# Designing a minibinder against Caulobacter Skp

The target was the outer membrane chaperone Skp (OmpH) from Caulobacter.

Target sequence: MSKFLSAAAYSVVALAIATSASAQTAPAAAPAAPAVTHGPALPGVCIFSDKRAVGQSLVGKAVDARLKTIAQQVQAELNGERTALETEAKALEAKRATLAQDAQEQQGAALQVKANAWQRKAQLRQKEYEATEQKALSRVYQELDTPIRQVYQTQKCSLLLDRDSVMLANPAMDITDGVVAALDARIKTLTFDRERLDQQVPGAQALQPTNK

Starting minibinder sequence: MSNRDISDEEIDAFASAMADAAVEAAKNGEIDKLQEAFKKVYEELYPDIPLSYISAISEAFRKNLQKKASGIPAPEVFNLRLQFDIFLSYLADN

A model of the two together, with the target as the first chain:
């Protein structure tokens, strides 16, 4: 049913291929890279990082913490039910020699039905978790709209660039910290639960936590 | 604490290294050591990743995992994703 796959080593080589070490960095120098000297800030040109704003904000941190709690709950549920199935499978194998052939086949088939239902439940939990993430993040992005517009106007921006499209810029043009401050003044947390779809999956009720 | 900006390329490189570690652990049957493997990648190669980018890192991991997980059953792939989100929680707490 559930299995741990066998071991092999991972390689530092795979990381070297994936790292920016192939870019500019030949010597893995100290973390403090040399500072860039910038020209003067361009009046009316502003830069914003939505990724940093979400992660820095109180509401973004609250969403991340809630999603991690949901992730732990989902993992514990699925893991507990998988372990119960493994225990049942071991118990059946231990008594196999004392069972009539038709009893072995019937009990094995019943266990396989449970294992298949567990796999469908795991897929359902994945859909629910992904929907939960998307809904929570969409709400944080909705809440960002007003703070972005307020700071854009206060800073007298005429153009707002996505930080991801900018290779280098004078940090004085970056309004992200101001937007985070405005967002934090507006909202500190978001209440939500895991999206629930399991009531529509016929096999999921058969696996509902008999061992929880 | 520094709020340094990092590029999408740096986020993707970190997420790709973590997805490689997760896929290798799954293929080798070493899921019980996955948190230790994540910690090792973080500490040895990316110790300065800003935690203000957690949501972006989690999304980049999901995308990298989707590309790399050929031959791994879908429930196991989902478990790898949950394990990484739990790992990020540990980083945020420490």
């Amino acid at each position: 049913m559930s299995k741990f796959l066998s071991a092999a080593a991972y390689s530092v080589v795979a990381l070297a291929i994936a790292t920016s070490a192939s870019a500019q960095t030949a010597p893995a120098a100290a973390p403090a890279a040399p500072a860039v000297t910038h020209g003067p800030a361009l009046p009316g040109v502003c830069i914003f990082s939505d990724k940093r704003a979400v992660g820095q904000s109180l509401v973004g941190k609250a969403v991340d913490a809630r999603l991690k709690t949901i992730a732990q709950q989902v993992q514990a549920e699925l893991n507990g039910e998988r372990t119960a199935l493994e225990t049942e499978a071991k118990a059946l194998e231990a008594k196999r020699a004392t069972l009539a052939q038709d009893a072995q086949e019937q009990q094995g088939a019943a266990l396989q039905v449970k294992a298949n239902a567990w796999q469908r439940k795991a897929q359902l939990r994945q859909k629910e978790y992904e929907a939960t993430e998307q809904k929570a993040l969409s709400r944080v992005y909705q809440e960002l709209d007003t703070p972005i517009r307020q700071v854009y106007q206060t800073q007298k921006c005429s153009l707002l660039l996505d930080r991801d499209s900018v290779m280098l810029a004078n940090p004085a043009m970056d309004i992200t910290d101001g937007v985070v401050a405005a967002l934090d003044a507006r909202i500190k947390t978001l209440t939500f639960d895991r999206e629930r779809l399991d009531q529509q999956v016929p096999g999921a009720q058969a696996l509902q936590p008999t061992n929880k | 604490m520094s709020n340094r900006d990092i590029s999408d390329e740096e986020i993707d490189a970190f997420a790709s290294a973590m997805a490689d570690a997760a896929v290798e652990a799954a293929k080798n049957g070493e899921i019980d050591k996955l948190q230790e493997a994540f910690k090792k990648v973080y500490e040895e190669l990316y110790p300065d990743i800003p935690l203000s980018y957690i949501s972006a890192i989690s999304e980049a991991f999901r995308k990298n995992l989707q590309k790399k997980a050929s031959g791994i059953p879908a429930p196991e792939v989902f478990n790898l994703r949950l394990q990484f989100d739990i790992f990020l929680s540990y980083l945020a707490d420490n």

All structures and differences in binding described here were predicted by computation, and none was measured.

1. The first design put phenylalanine in place of binder Ser89, and it ranked far lower than the starting sequence, the initial baseline. The serine, in the binder's fourth helix, had rested against target Lys68. With phenylalanine, no reliable binding arrangement was predicted, which suggested that this spot had too little room for an aromatic ring. Serine was kept.

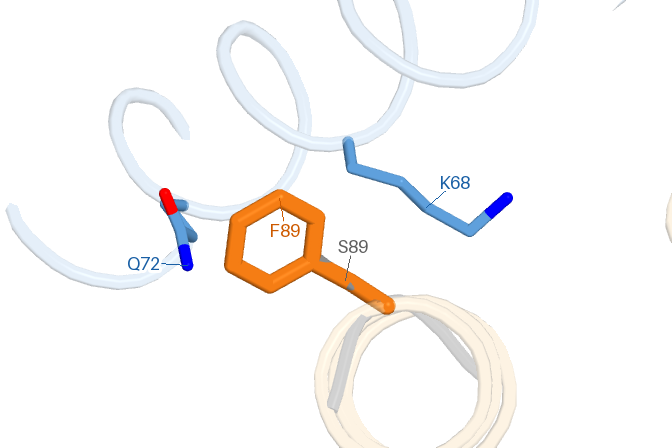
Phenylalanine (orange) in place of binder Ser89 (gray), overlaid on the earlier design's pose, with target Lys68 and Gln72 in blue. The close-ups each come from a single predicted structure, whose polar contacts are dashed; the description keeps to bonds found in a majority of the models.

2. With leucine in place of binder Gly29, predicted affinity fell steeply. This loop glycine had made no consistent contact with Skp, so the contacts did not explain why the modelled complex became uncertain. Glycine can adopt backbone angles that are costly for other residues, and the loop may have needed that freedom. The change was dropped.

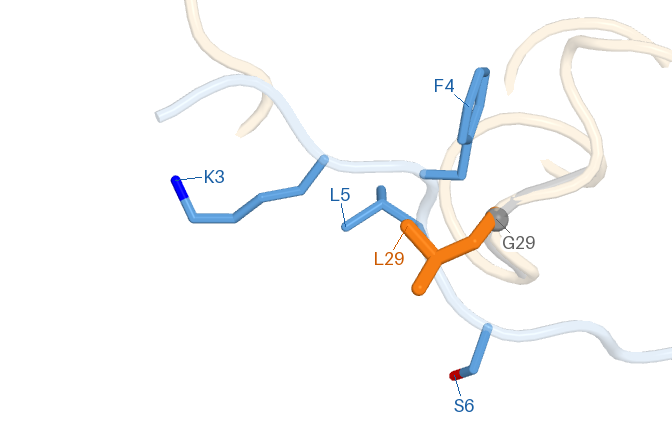
Leucine in place of binder Gly29, overlaid on the earlier pose, with target Lys3, Phe4, Leu5 and Ser6.

3. Histidine in place of binder Phe78 underperformed the baseline in silico by a wide margin. From the fourth helix, the phenyl ring had nestled among target Val74, Leu78, Arg125, Gln126 and Tyr129, whereas the histidine design could not be placed with confidence. A smaller, more polar ring was probably a poor match for the hydrocarbon surfaces of these side chains. Phe78 stayed.

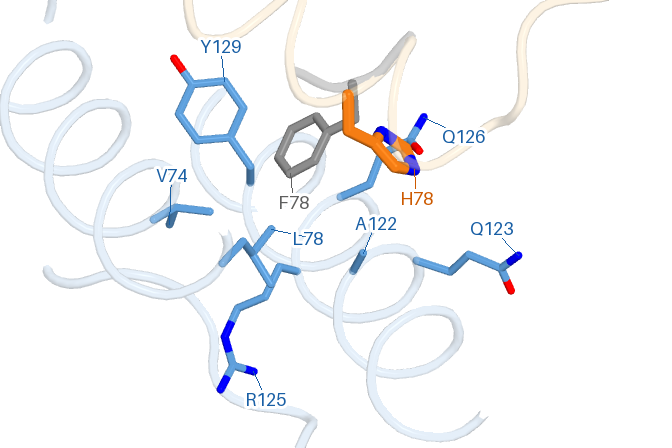
Histidine in place of binder Phe78, overlaid on the earlier pose, with target residues including Val74, Leu78, Arg125, Gln126 and Tyr129.

4. Isoleucine in place of binder Ser55 left predicted affinity about the same. The serine, in the third helix, had formed a hydrogen bond to target Asp64, while isoleucine lay against target Gly60, Asp64 and Leu137. The binder also shifted, and its Asp85 no longer sat near the like charge of target Glu133. These gains may have roughly offset the lost hydrogen bond. The baseline was retained.

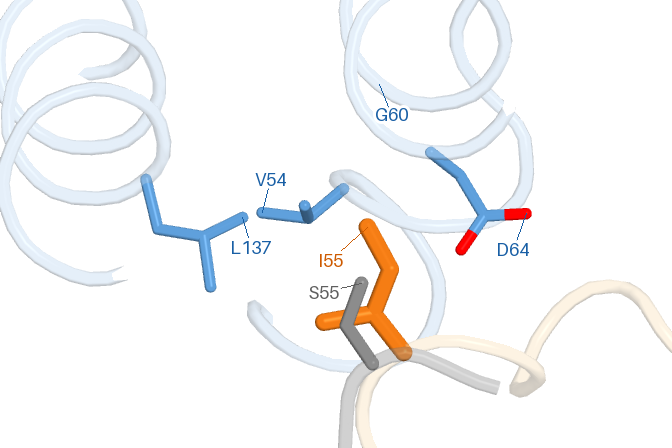
Isoleucine in place of binder Ser55, with target Val54, Gly60, Asp64 and Leu137.

5. A design with glutamate in place of binder Asp8 ranked far lower. In the first helix, the aspartate had formed a salt bridge with target Lys51 while lying against the similarly charged target Asp164. Glutamate preserved the charge, yet no dependable complex emerged. Its extra methylene group may have misplaced the carboxylate between an attractive neighbour and a repulsive one. Aspartate remained.

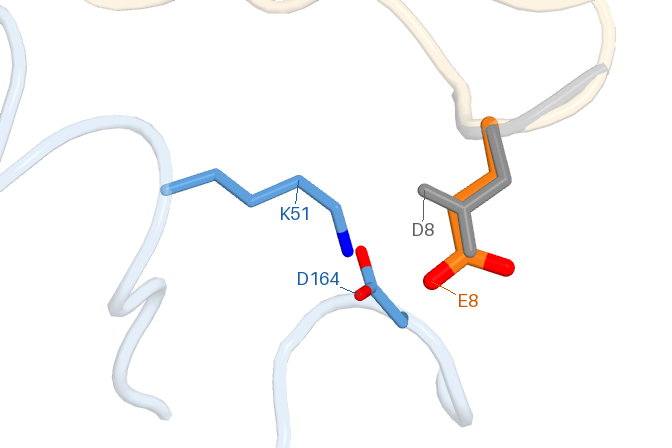
Glutamate in place of binder Asp8, overlaid on the earlier pose, with target Lys51 and Asp164.

6. Proline in place of binder Ile6 outperformed the baseline in silico. Neither residue made a lasting contact with Skp from this loop, so direct contacts did not account for the gain, although the binder settled differently on the target. Proline restricts the backbone and may have steadied the neighbouring binder Asp5, which had paired with target Arg52 and Arg163 in the starting complex. The design with Pro6 became the baseline.

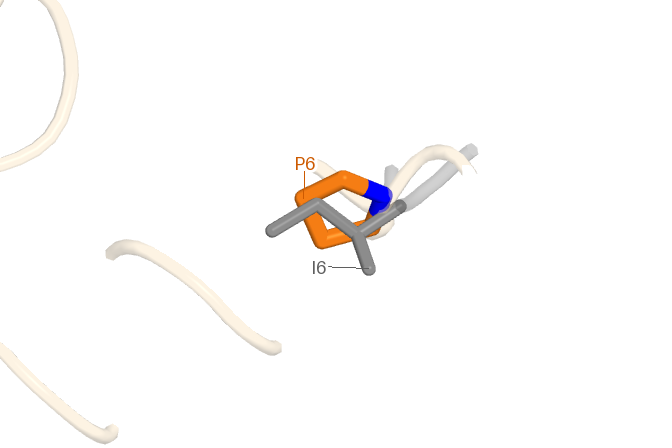
Proline in place of binder Ile6, with no target residue near enough to be drawn.

7. Isoleucine in place of binder Phe78 made predicted affinity fall sharply. The ring had fitted against target Val74, Leu78, Arg125, Gln126 and Tyr129, and without it the binder's placement was uncertain. Since isoleucine is also nonpolar, hydrophobicity alone seemed insufficient, and the site probably favored the broad, flat shape of a phenyl ring. The change was not kept.

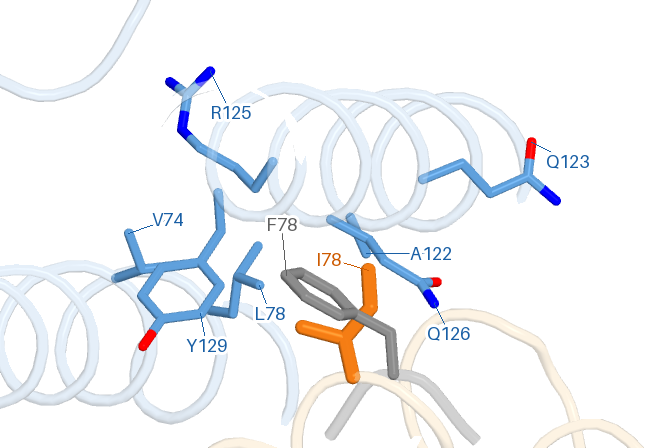
Isoleucine in place of binder Phe78, with target residues including Val74, Leu78, Arg125, Gln126 and Tyr129.

8. The next design carried tryptophan in place of binder Ile86 and ranked far below the baseline. Isoleucine had leaned from the fourth helix onto target Ala71 and Gln72, but tryptophan gave no trustworthy arrangement from which to read contacts. Its large indole ring may have been too bulky to fit between the binder and target helices. Ile86 was retained.

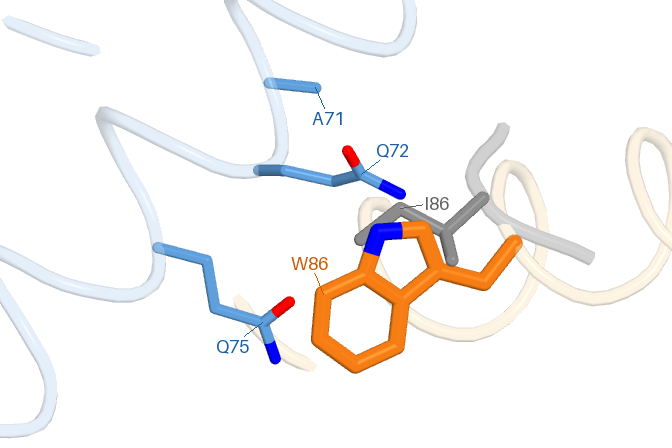
Tryptophan in place of binder Ile86, with target Ala71, Gln72 and Gln75.

9. Tyrosine in place of binder Phe78, together with aspartate in place of binder Asn79, greatly underperformed in silico. Phe78 had filled the site around target Val74, Leu78 and Tyr129, while Asn79 had only grazed target Gln75. The new design had no well-defined position on Skp. Burying a hydroxyl group could have been costly, as could adding a charge next door, but their effects could not be separated. Both changes were discarded.

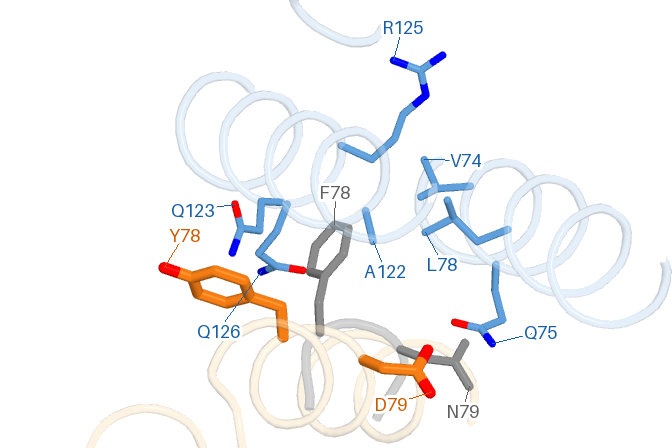
Tyrosine in place of binder Phe78 and aspartate in place of binder Asn79, with target residues including Val74, Gln75, Leu78 and Gln126.

10. When proline stood in place of binder Ile86, predicted affinity fell a long way. Isoleucine's contacts with target Ala71 and Gln72 gave way to an unreliable model of the complex. Proline lacks the amide hydrogen needed for helical hydrogen bonding, so it may have distorted the fourth helix as well as removing a well-fitted side chain. The baseline stood.

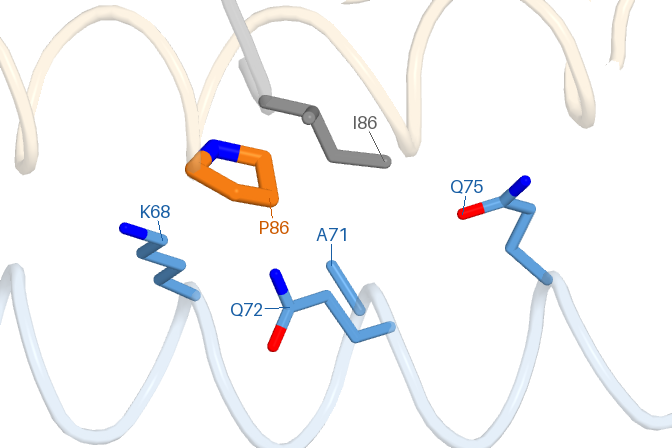
Proline in place of binder Ile86, with target Lys68, Ala71, Gln72 and Gln75.

11. Serine in place of binder Phe78 was combined with glutamate in place of binder Ser89, and the design ranked much lower. Ser89 had touched target Lys68, which glutamate might in principle attract, but no convincing complex was predicted. Losing the ring's packing around target Leu78 and Tyr129 was a plausible cause, given the earlier designs, although glutamate was never tested alone here. Neither change was carried forward.

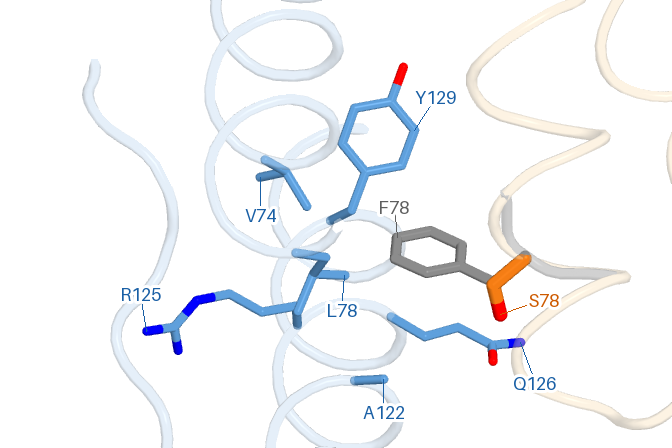
Serine in place of binder Phe78, overlaid on the earlier pose, with target Val74, Leu78, Ala122, Arg125, Gln126 and Tyr129.

12. Leucine in place of binder Ala56 underperformed heavily in silico. Alanine's methyl group, on the third helix, had sat against target Lys51, and the leucine design found no clear seat on Skp. In the starting complex, binder Asp8 and Tyr53 had also met this lysine, so a larger side chain may have crowded an already occupied space. Alanine was kept.

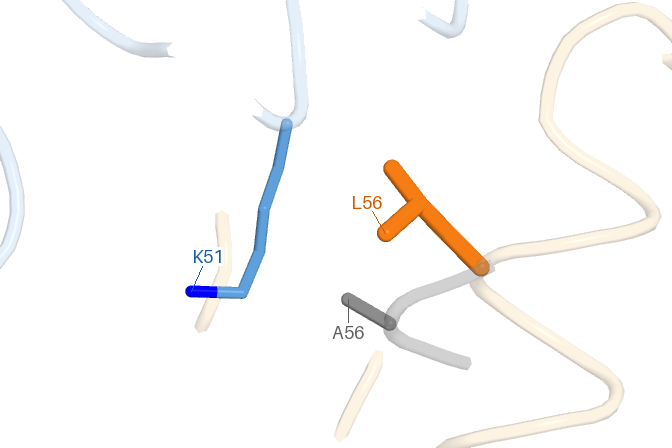
Leucine in place of binder Ala56, with target Lys51.

13. With aspartate in place of binder Glu76 and isoleucine in place of binder Gln83, both in the fourth helix, predicted affinity rose. Glu76 had lacked a regular partner, whereas the shorter Asp76 formed a salt bridge with target Arg82. Position 83 only brushed target Gln75, before and after. The binder also moved, gaining hydrogen bonds from its Asn79 to target Gln75 and, through the backbone, between its Asn3 and target Arg52. The salt bridge offered a plausible explanation, but neither change was tested alone. Both joined Pro6 in the new baseline.

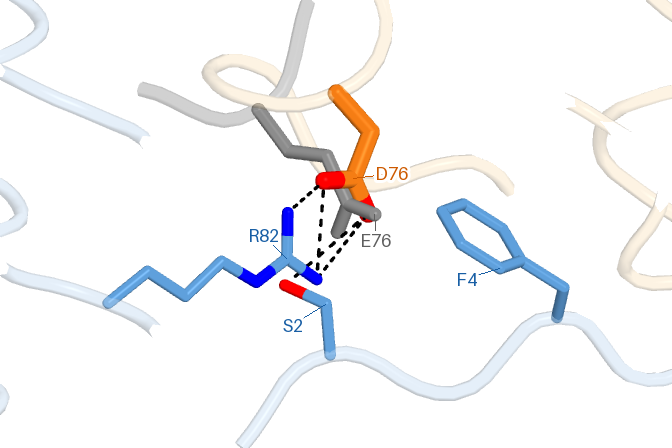
Aspartate in place of binder Glu76, with target Ser2, Phe4 and Arg82.

14. Lysine in place of binder Leu82 ranked far lower than that baseline. One helical turn from binder Phe78, the leucine had been tucked against target Ala71, Val74, Gln75 and Tyr129. Lysine left the binding arrangement unresolved, probably because burying a charge in this largely nonpolar patch was costly. Leucine stayed.

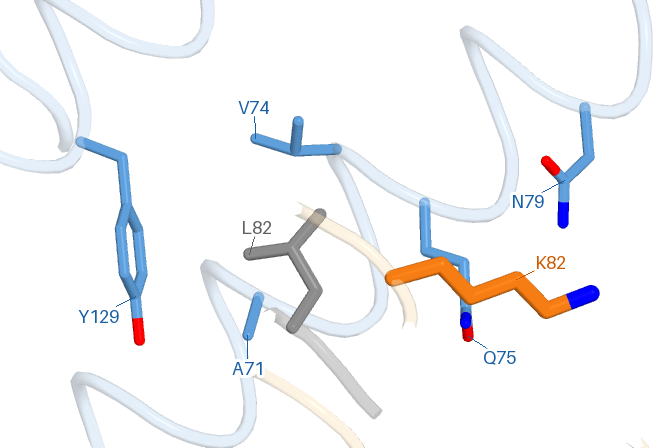
Lysine in place of binder Leu82, overlaid on the earlier pose, with target Ala71, Val74, Gln75, Asn79 and Tyr129.

15. A design bearing threonine in place of binder Glu44 ranked about level with the baseline. The glutamate, in the second helix, had made only glancing contact with target Ser20, and threonine had no persistent partner. Although the binder shifted, this position seemed to contribute little to the interface with either residue. The change was not adopted.

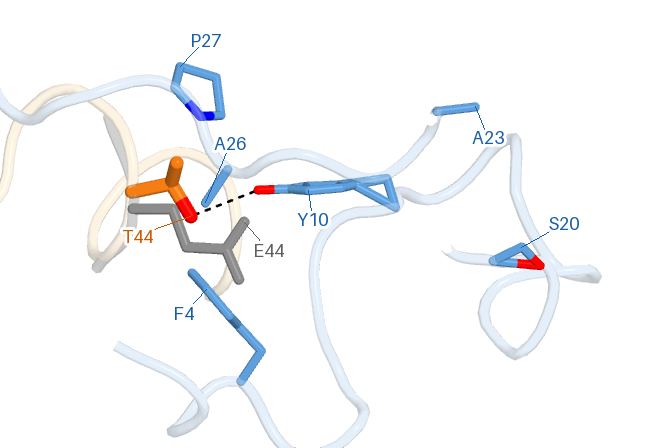
Threonine in place of binder Glu44, with target Phe4, Tyr10, Ser20, Ala23, Ala26 and Pro27.

16. Phenylalanine in place of binder Ser55 outperformed the baseline in silico. By this stage the serine only skimmed target Leu137, whereas the ring spread across target Val54, Gly55, Gly60, Val63, Asp64 and Leu137. As the binder resettled, its Asp8 regained the salt bridge with target Lys51 and its Arg81 came against target Tyr129, while the backbone hydrogen bond between its Asn3 and target Arg52 was lost. The target's glycines probably left a shallow hollow that a broad ring could cover more fully than isoleucine had. Phe55 was kept.

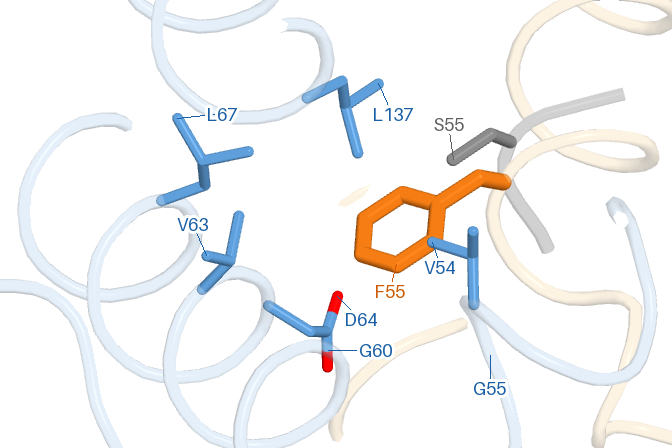
Phenylalanine in place of binder Ser55, with target Val54, Gly55, Gly60, Val63, Asp64, Leu67 and Leu137.

The best design overall combined Pro6, Phe55, Asp76 and Ile83. It ranked far higher than the starting sequence, and its interface was predicted with confidence.

Final sequence: MSNRDPSDEEIDAFASAMADAAVEAAKNGEIDKLQEAFKKVYEELYPDIPLSYIFAISEAFRKNLQKKASGIPAPDVFNLRLIFDIFLSYLADN

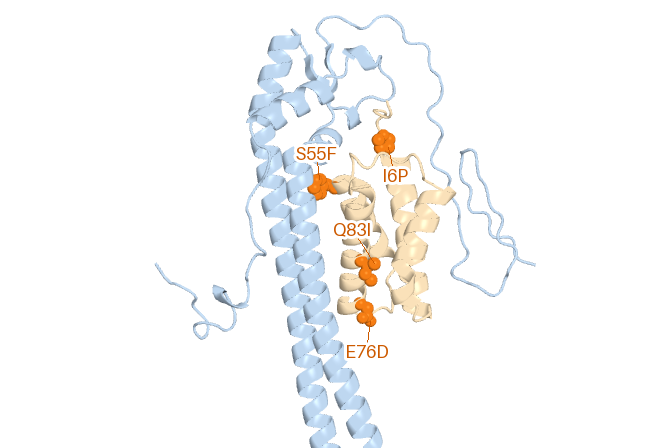
The whole final complex, with Skp in pale blue, the binder in pale orange and the side chains that differ from the start as orange spheres.

Taken together, the predictions favored closely fitted nonpolar side chains along the binder's fourth helix: phenylalanine at 78 against target Val74, Leu78 and Tyr129, leucine at 82 beside it, and isoleucine at 86 against target Ala71 and Gln72. On the third helix they favored phenylalanine at 55, covering the patch around target Gly60, Val63 and Leu137. Small residues were preferred at binder positions 56 and 89, next to target Lys51 and Lys68 respectively.

Around this packing, the favored design matched the target's charges. Binder Asp5 paired with target Arg52 and Arg163, binder Asp8 with target Lys51, binder Asp76 with target Arg82, and binder Arg81 with target Glu130 and Glu133. Of these positions, only 8 was varied alone, and there side-chain length appeared to matter. In the binder's loops, the predictions preferred proline at 6 and glycine at 29, perhaps for their effects on the backbone.

The binder changes to avoid, by these predictions, were large side chains at 56 and 89, tryptophan or proline at 86, a positive charge at 82, a longer acid at 8, leucine at 29, and giving up the phenylalanine at 78.